Interviewer: The target is the transcription regulator PadR N-terminal domain-containing protein from Rhodospirillaceae: MDISNKGLILLNLQTICLGVLYSGSKSGYELHKTINTDLKHFQTASFGALYPALGKLEAKKLITSDGKNNSIQASSLPKKIYTITANGRTVFGVQIQKTRAEEKLTSDFLAAFYFAEHLPAENIAALIDGQSAKLQDEYRDLISAPLSRMPEGKRFGIRYTIAINRAATAFLKGEGSAIQATLRRSSKK

The starting binder is a nanobody, numbered sequentially along its chain: EVQLLESGGGLVQAGDSLRLSCAASGRTDSIYEMGWFRQAPGKEREFVAAISWSTGTTYYADSVKGRFTISRDNAKNTVYLQMNSLKPEDTAIYYCAASIRRSSSSSSSGALDAYWGQGTQVTVSS

This is the structural model for those sequences.
């Protein structure tokens, strides 16, 4: 296949919603939770992005909502339950097969180091310590995932993320110390 | 734990304006987004508006675009909903919502938790 990607698309929130609903009907709240827990290391979704996306999917008849007045009417806070349609399953299949594999990487931490000559030594130390602590917190979260209950694709993604986390942690232990020493020597002059 | 307190609801006439406020308290240092939902009697809860806490980017349901404006005051951890040109179909309980990033995340892929207020009634008479 031509990796210059004629006909390939970026994975978007609408396609993710179809994929989650493919496995079973969910409320908007359950979708929000699933995306931001089960997929949290790959994708997140704000309310402002999710609910308009659900509205568009419903308008295209790729999902339906449970507008029935039965069990929902018994609650003071009725829940809209979304269900993928046959057409929605077809569209999901087409869209996921066309997905282009791209990563979106930005880092305020690294951007700060582009300008490190303008930062006091204590700021540099704090940036490194903060990033190291964030990586450790992320690592604890990643290793708590119930990998044995996950499909192989999800397990692969978690293990990939752990590998990157461990490499970044090791880098900061060595290179973080080295750059601090270098910048302290420079500031004495 | 975040607590959300809505205020500003009331009874108004069609064409009037009303301003809702929602103050967040507790662990507010990781607010990712705040917004408003509404629920009319016998209907499902629907999205109204949201604002990104860091960028100020706003999102609106089609039914309120041009009439409602969401804004934020990061220093007060408060979101506002200015509702202009109100219609009887805007009658609902309005709920404040917040998405909070879990304290353990060091990346943009970190998990979000949702918190909801108790709601404030807005009634628009014809």
């Amino acid at each position: 296949m031509d990796i210059s990607n004629k006909g390939l698309i970026l994975l978007n929130l609408q396609t993710i919603c179809l994929g989650v609903l493919y496995s079973g009907s969910k409320s908007g709240y359950e979708l929000h939770k699933t995306i931001n827990t089960d997929l949290k290391h790959f994708q997140t979704a704000s309310f402002g992005a999710l609910y308009p996306a659900l509205g568009k999917l419903e308008a295209k008849k790729l999902i339906t909502s449970d507008g029935k007045n039965n069990s929902i009417q018994a609650s003071s806070l009725p829940k809209k339950i979304y269900t993928i349609t046959a057409n929605g399953r077809t569209v999901f299949g087409v869209q996921i097969q066309k997905t282009r594999a791209e990563e979106k990487l930005t880092s305020d931490f690294l951007a700060a180091f582009y300008f490190a000559e303008h930062l006091p030594a204590e700021n540099i130390a704090a940036l490194i310590d903060g990033q190291s602590a964030k990586l450790q917190d992320e690592y604890r979260d990643l290793i708590s995932a119930p990998l044995s209950r996950m499909p192989e694709g999800k397990r692969f993604g978690i293990r990939y993320t752990i590998a990157i986390n461990r490499a970044a942690t090791a880098f900061l232990k060595g290179e973080g110390s080295a750059i601090q020493a270098t910048l302290r020597r420079s500031s004495k002059k | 734990e975040v607590q959300l307190l809505e205020s500003g609801g009331g009874l108004v006439q069609a064409g009037d304006s009303l301003r809702l406020s929602c103050a967040a308290s507790g662990r507010t240092d990781s607010i990712y987004e705040m917004g408003w939902f509404r629920q009319a009697p016998g209907k499902e809860r629907e999205f109204v508006a949201a604002i990104s806490w860091s960028t100020g980017t706003t999102y609106y349901a089609d039914s309120v675009k041009g009439r409602f404006t969401i804004s934020r005051d990061n220093a007060k951890n408060t979101v506002y909903l200015q509702m202009n040109s109100l219609k009887p179909e805007d009658t609902a309980i309005y709920y404040c919502a917040a998405s909070i990033r879990r304290s353990s995340s060091s990346s943009s892929s970190g998990a979000l938790d949702a918190y909801w207020g108790q709601g404030t009634q807005v009634t628009v008479s014809s």

Designer: All structures and binding effects here are model predictions, so experiments might show something different.

Interviewer: Does Leu112→Arg make the binder less effective?

Designer: Yes, it is predicted to be less effective. Leu112, in the binder's CDR3 loop, rests against the target's Asn36 and Thr44. With arginine, no reliable binding arrangement emerges. A long, charged side chain may fit poorly here, near the target's Lys40.

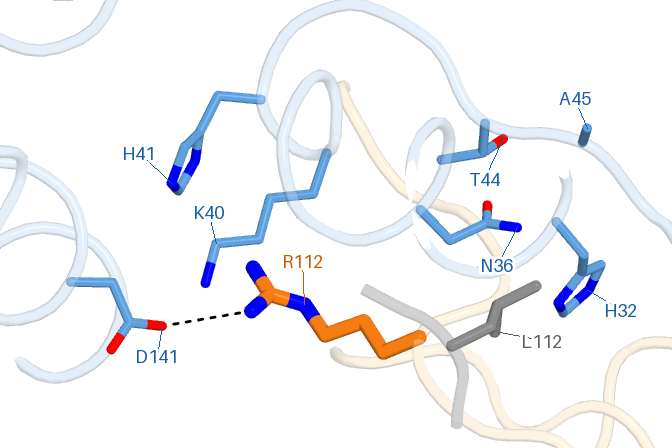
Leu112→Arg near the target's Asn36, Lys40 and Thr44, with the old side chain gray, the new one orange and target residues blue. Throughout, dashed lines are the polar contacts of just the one model drawn; the text goes by what most predictions agree on, which may be fewer bonds.

Interviewer: How would binding shift with Ala98→Val + Gly110→Ser?

Designer: It would probably not shift. Both sit in CDR3. Position 98 grazes the target's Phe47 either way, while Ser110 adds only a faint touch on Asn36 to glycine's with Lys40 and Thr44.

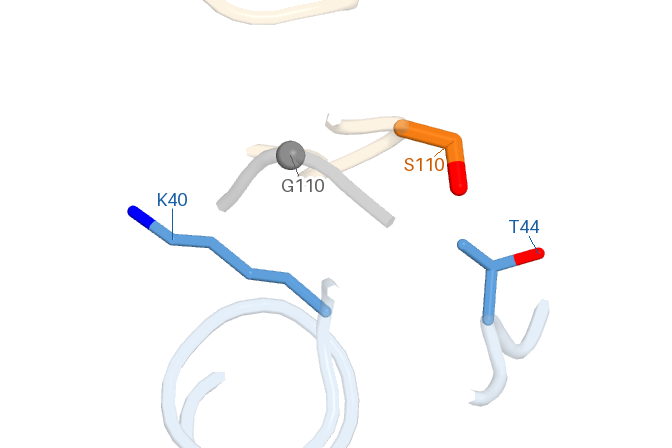
Gly110→Ser beside the target's Lys40 and Thr44.

Interviewer: What would you anticipate from Ala50→Tyr + Arg102→Ser?

Designer: A predicted decline. Ala50, in CDR2, just reaches the target's Gly48, and CDR3's Arg102 lies near the similarly charged target Lys40. The mutant has no dependable placement. Tyrosine may crowd Gly48, but the substitutions' effects cannot be separated.

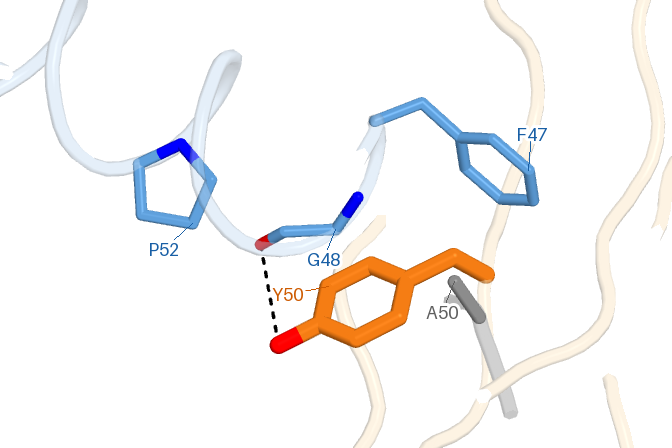
Ala50→Tyr by the target's Phe47, Gly48 and Pro52.

Interviewer: Would the Ser99→Asp mutant lose its grip?

Designer: No, its predicted grip tightens greatly. Ser99, in CDR3, simply lies against the target's Phe47. Aspartate keeps that contact, meets Ser46, and hydrogen-bonds to His32 and the Phe47 backbone. A short carboxylate seems well placed to accept these bonds. Farther along, the binder's Ser109 and Gly110 gain hydrogen bonds to the target's Phe42 and Thr44, respectively. This becomes the parent sequence.

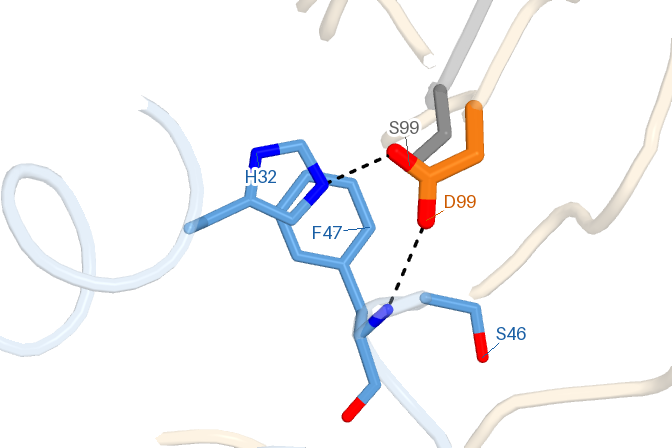
Ser99→Asp with the target's His32, Ser46 and Phe47.

Interviewer: Judge Ala111→Lys + Leu112→Tyr: does binding drop?

Designer: Yes, it drops sharply in the prediction. The binder's Ala111 sits against the target's Lys40, and Leu112 against Asn36, Thr44 and Ser46. The mutant finds no convincing fit. Lysine facing lysine could repel, and tyrosine could be too bulky; either or both may be responsible.

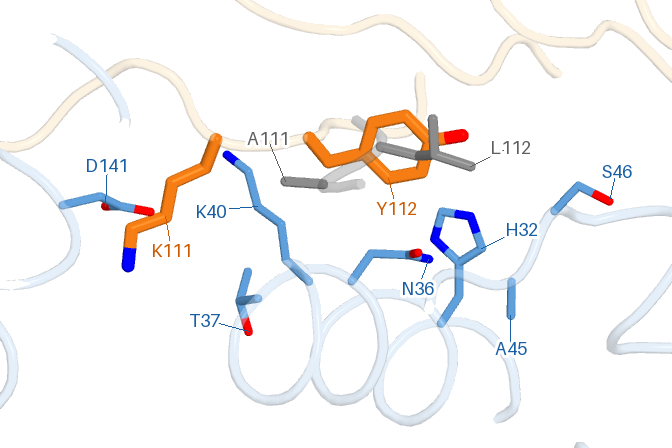
Ala111→Lys + Leu112→Tyr near the target's Asn36, Lys40 and Ser46.

Interviewer: Does the binder attach better after Ser103→Thr + Ser109→Lys?

Designer: No, it is expected to attach about as before. In CDR3, Thr103 loses serine's marginal contact with the target's Lys134. Lys109 still touches the target's Phe42 and Gln43 but gives up serine's hydrogen bonds to them and Thr44. Those bonds appear dispensable here.

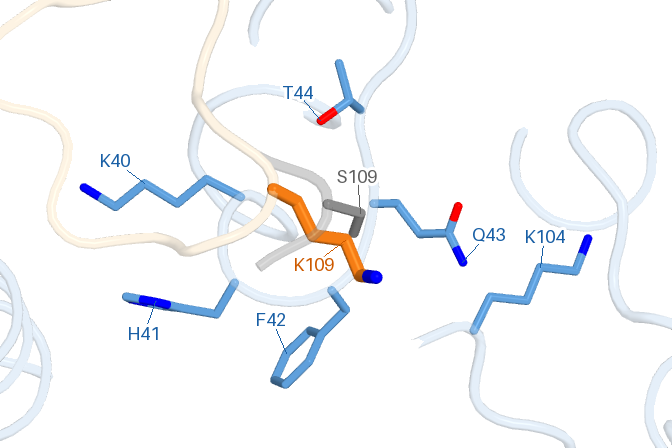
Ser109→Lys alongside the target's Phe42, Gln43 and Thr44.

Interviewer: Does Ser106→Ile + Ser109→Arg make it less effective?

Designer: Yes, the modelled binding is weaker. Ser106, in CDR3, touches the target's Lys134 and hydrogen-bonds to Glu138; isoleucine cannot make that side-chain bond and meets Leu135 instead. Arg109 has no lasting target contact, and the binder's Gly110 loses its backbone bond to Thr44. Since the Lys109 mutant tolerates lost bonds, I suspect the changes at 106 or 110, though neither is isolated.

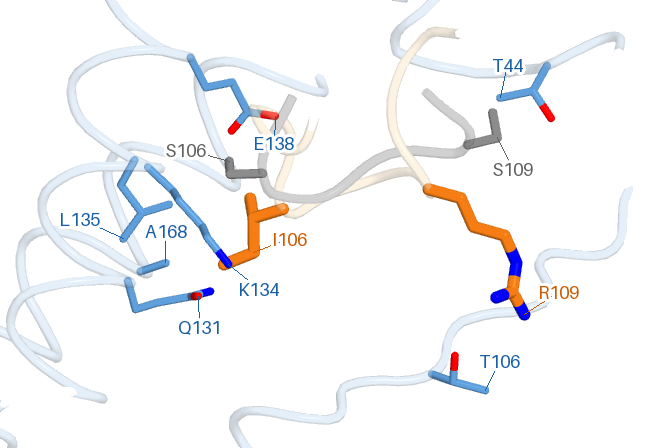
Ser106→Ile + Ser109→Arg with the target's Thr44, Lys134, Leu135 and Glu138.

Interviewer: How would binding shift with Tyr59→Val?

Designer: Probably not at all. Tyr59, in CDR2, leans on the target's Gly48, whereas the smaller valine only skims Gly48 and Pro52. The aromatic ring seems to contribute little.

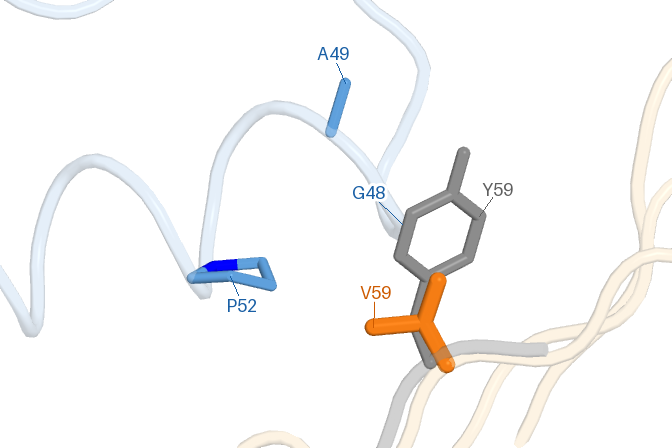
Tyr59→Val near the target's Gly48, Ala49 and Pro52.

Interviewer: What outcome would you anticipate for Ala50→His?

Designer: A decline in predicted binding. Histidine presses against the target's Phe47 and Gly48, more contact than alanine makes, but the binder shifts. Despite gains elsewhere, its framework Phe47 leaves the target's Gly48 and Pro52, and its Glu44 leaves Lys80. Together with the Tyr50 mutant, this suggests there is little room for a ring.

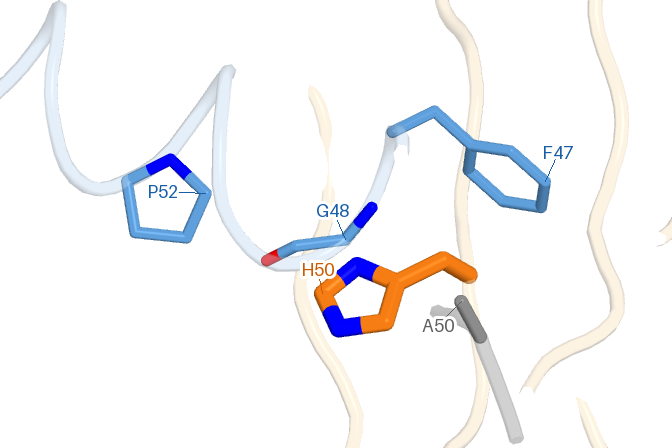
Ala50→His by the target's Phe47, Gly48 and Pro52.

Interviewer: Would the Asp99→Glu mutant lose grip?

Designer: Yes, its grip is expected to loosen. Glutamate retains the hydrogen bonds to the target's His32 and Phe47 backbone, and still touches Ser46, so the contacts don't explain it. Perhaps the longer side chain makes the same bonds with more strain.

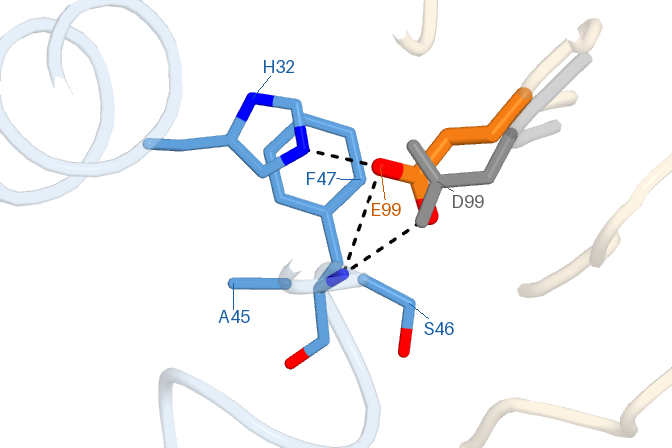
Asp99→Glu with the target's His32, Ser46 and Phe47.

Interviewer: Judge Glu33→Tyr: does binding drop?

Designer: Yes, the computed drop is large. Glu33, in CDR1, hydrogen-bonds to the target's Ser46 and the backbone of Phe47 and Gly48. With tyrosine, the complex cannot be placed with confidence. Exposed backbone amides suit a carboxylate, and a bulky phenol probably cannot replace it.

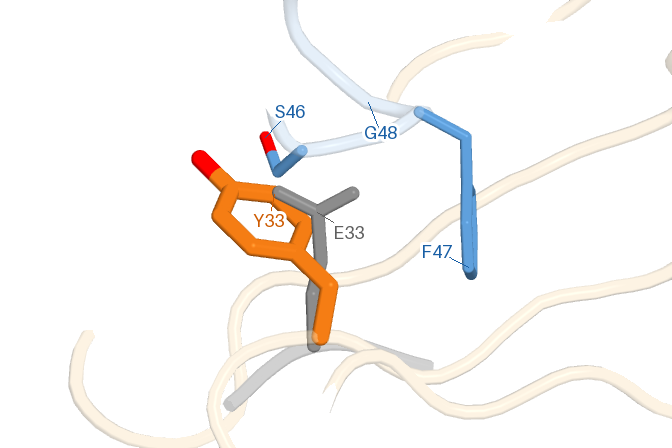
Glu33→Tyr facing the target's Ser46, Phe47 and Gly48.

Interviewer: Does it attach better after Ser107→Arg + Ala114→Val?

Designer: Yes, it is predicted to attach better. In CDR3, Ser107 hardly reaches the target's Glu138, whereas arginine forms a salt bridge with Glu103 and lies along Thr161. Val114 keeps alanine's contact with the target's Phe47 and adds His32. Charge pairing and fuller packing could both help, despite some contacts lost elsewhere. Both substitutions join the parent sequence.

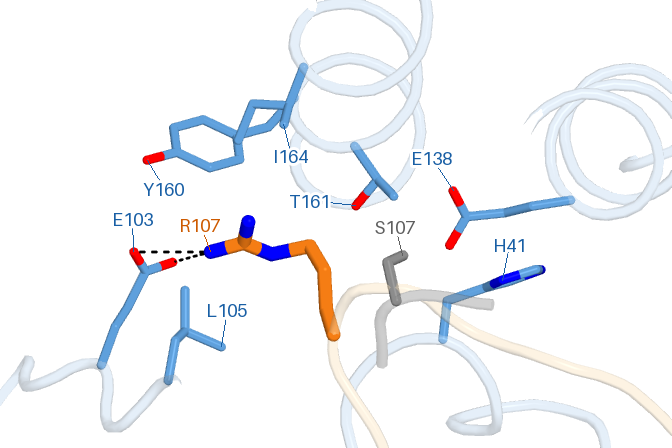
Ser107→Arg among the target's Glu103, Glu138, Thr161 and Ile164.

Interviewer: Does Ala111→Met make it less effective?

Designer: Yes, according to the prediction. Methionine touches the target's Lys40 just as alanine does. However, the binder's Arg102 loses a hydrogen bond to the target's Asn36 backbone, and Ser104 loses contact with Lys134. The extra bulk may nudge CDR3 out of position.

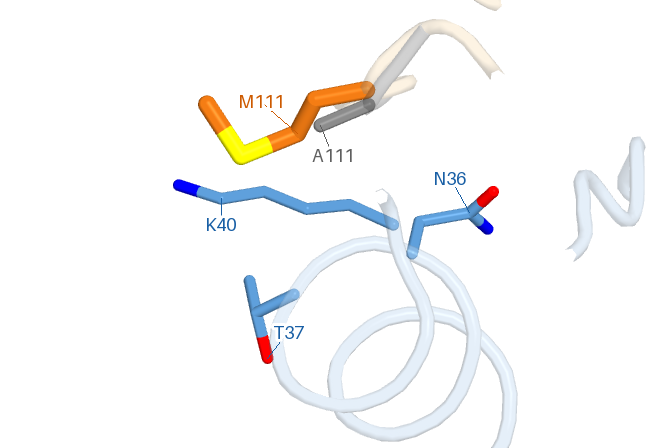
Ala111→Met beside the target's Asn36, Thr37 and Lys40.

Interviewer: How would binding shift with Arg102→Val + Ser104→Trp?

Designer: It would probably strengthen. Val102 makes no consistent target contact, giving up the bond to Asn36 but removing a positive charge near Lys40. Where Ser104 touches only the target's Lys134, tryptophan spreads across Gln131, Lys134, Leu135 and Glu138. A broad ring can cover leucine and the carbon stems of polar residues on this helix. Either substitution may drive the gain, and both enter the parent sequence.

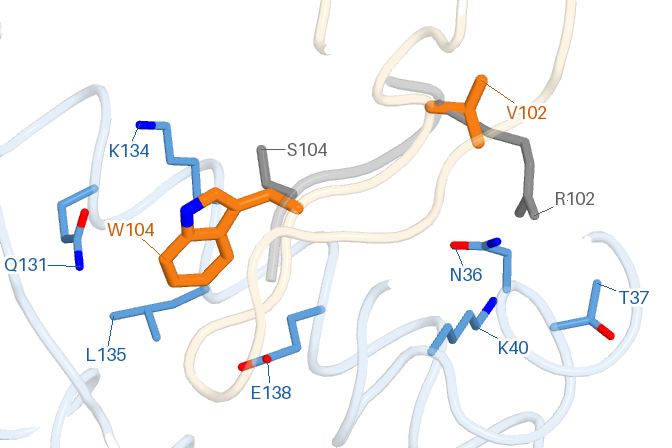
Arg102→Val + Ser104→Trp with the target's Asn36, Lys40, Gln131, Lys134, Leu135 and Glu138.

Interviewer: What would you anticipate from Leu112→Trp + Val114→Ser?

Designer: A steep predicted decline. Trp112 keeps leucine's neighbors on the target and adds Ala45, but loses the backbone bond to Asn36. Ser114 only brushes the target's His32 and Phe47, which valine covers. The binder's Ser108 also loses its hold on Gln43 and Thr44. Crowding at 112 and a gap at 114 could both contribute.

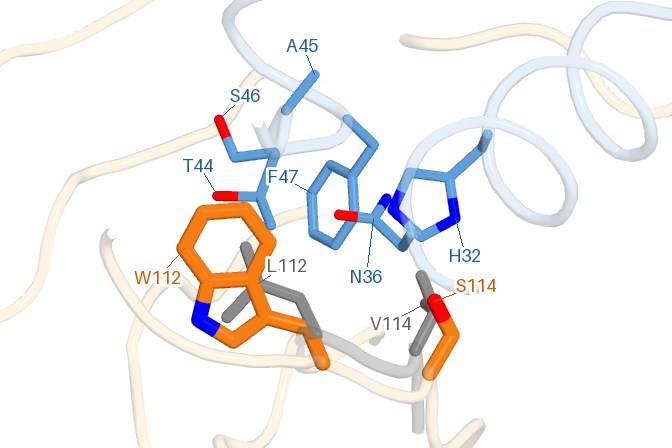
Leu112→Trp + Val114→Ser near the target's His32, Asn36, Thr44 and Phe47.

Interviewer: Would Ser105→Arg + Ser109→Gly loosen its grip?

Designer: No, its modelled grip stays the same. Ser105 sits loosely by the target's Lys40, His41 and Glu138. Arginine engages them, hydrogen-bonds to His41 and forms a salt bridge with Asp141, but brings positive charge close to Lys40. Gly109 keeps the backbone bond to the target's Thr44 while losing the packing. Gains and costs may cancel.

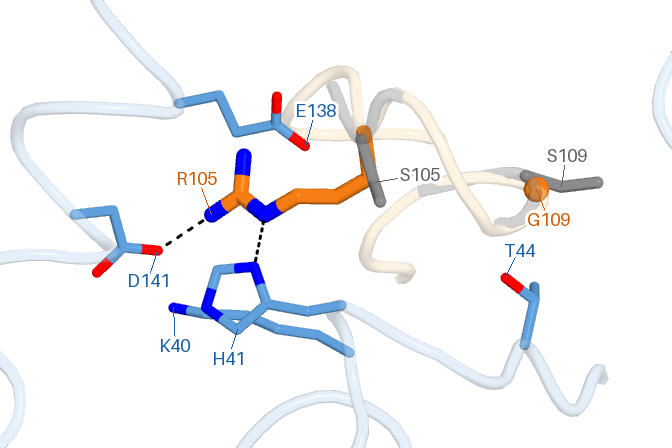
Ser105→Arg + Ser109→Gly with the target's Lys40, His41, Thr44 and Asp141.

Interviewer: Judge Tyr59→Ile: does binding drop?

Designer: No, predicted binding holds steady. Tyrosine now touches the target's Gly48 and Ala49, while isoleucine touches Gly48 and Pro52. As with valine, a branched hydrophobic side chain seems adequate, and the parent sequence keeps tyrosine.

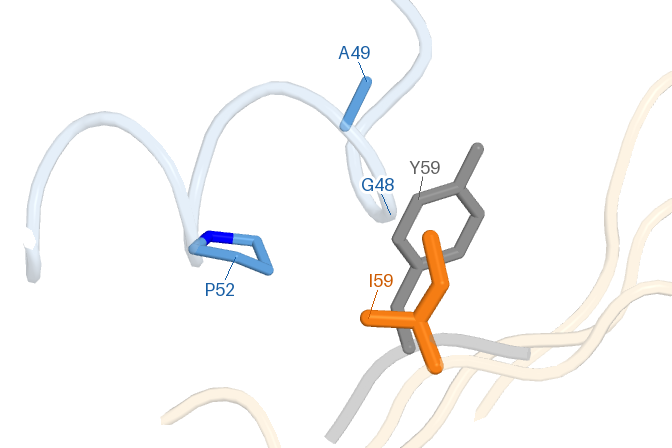
Tyr59→Ile near the target's Gly48, Ala49 and Pro52.

Interviewer: Which design comes out best overall?

Designer: The one carrying Ser99→Asp + Arg102→Val + Ser104→Trp + Ser107→Arg + Ala114→Val. It has a confidently modelled interface and is predicted to bind far better than the starting nanobody.

Its sequence is: EVQLLESGGGLVQAGDSLRLSCAASGRTDSIYEMGWFRQAPGKEREFVAAISWSTGTTYYADSVKGRFTISRDNAKNTVYLQMNSLKPEDTAIYYCAADIRVSWSSRSSGALDVYWGQGTQVTVSS

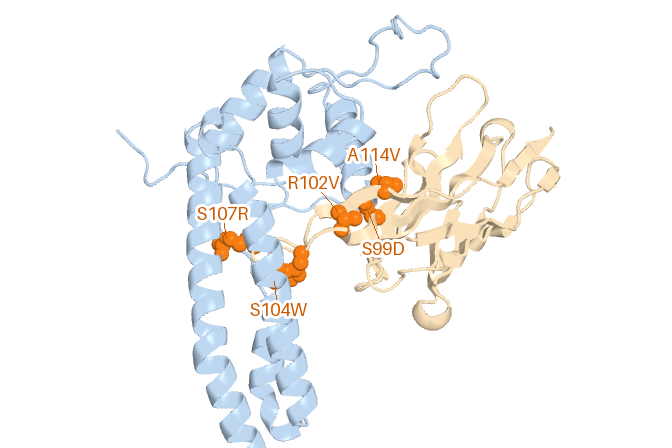
The whole final complex, with the target pale blue, the binder pale orange and side chains that differ from the start as orange spheres.

Interviewer: What does this target want from a binder?

Designer: The predictions favor carboxylates at binder positions 33 and 99, bonding to the target's Ser46–Gly48 stretch and His32, with aspartate preferred over glutamate at 99. Around the target's Phe47, they favor hydrophobic cover, supplied by the binder's Phe37, Phe47, Ala50, Ala97 and Val114.

Along the target's Asn36–Thr44 stretch, they favor a small residue at binder position 111 and leucine at 112, with Gly110 bonding through its backbone. Farther out, the favored design has Trp104 against the target's Gln131–Glu138 helix, Ser106 bonding to Glu138, Arg107 pairing with Glu103, and an uncharged residue at 102. Evidence for these comes from paired substitutions, so individual contributions remain uncertain.

Binder position 59 tolerates valine or isoleucine, and 109 appears fairly permissive. The predictions argue against rings at 33 and 50 and larger side chains at 111 and 112. Extra contacts alone are not enough, especially when they disturb those already in place.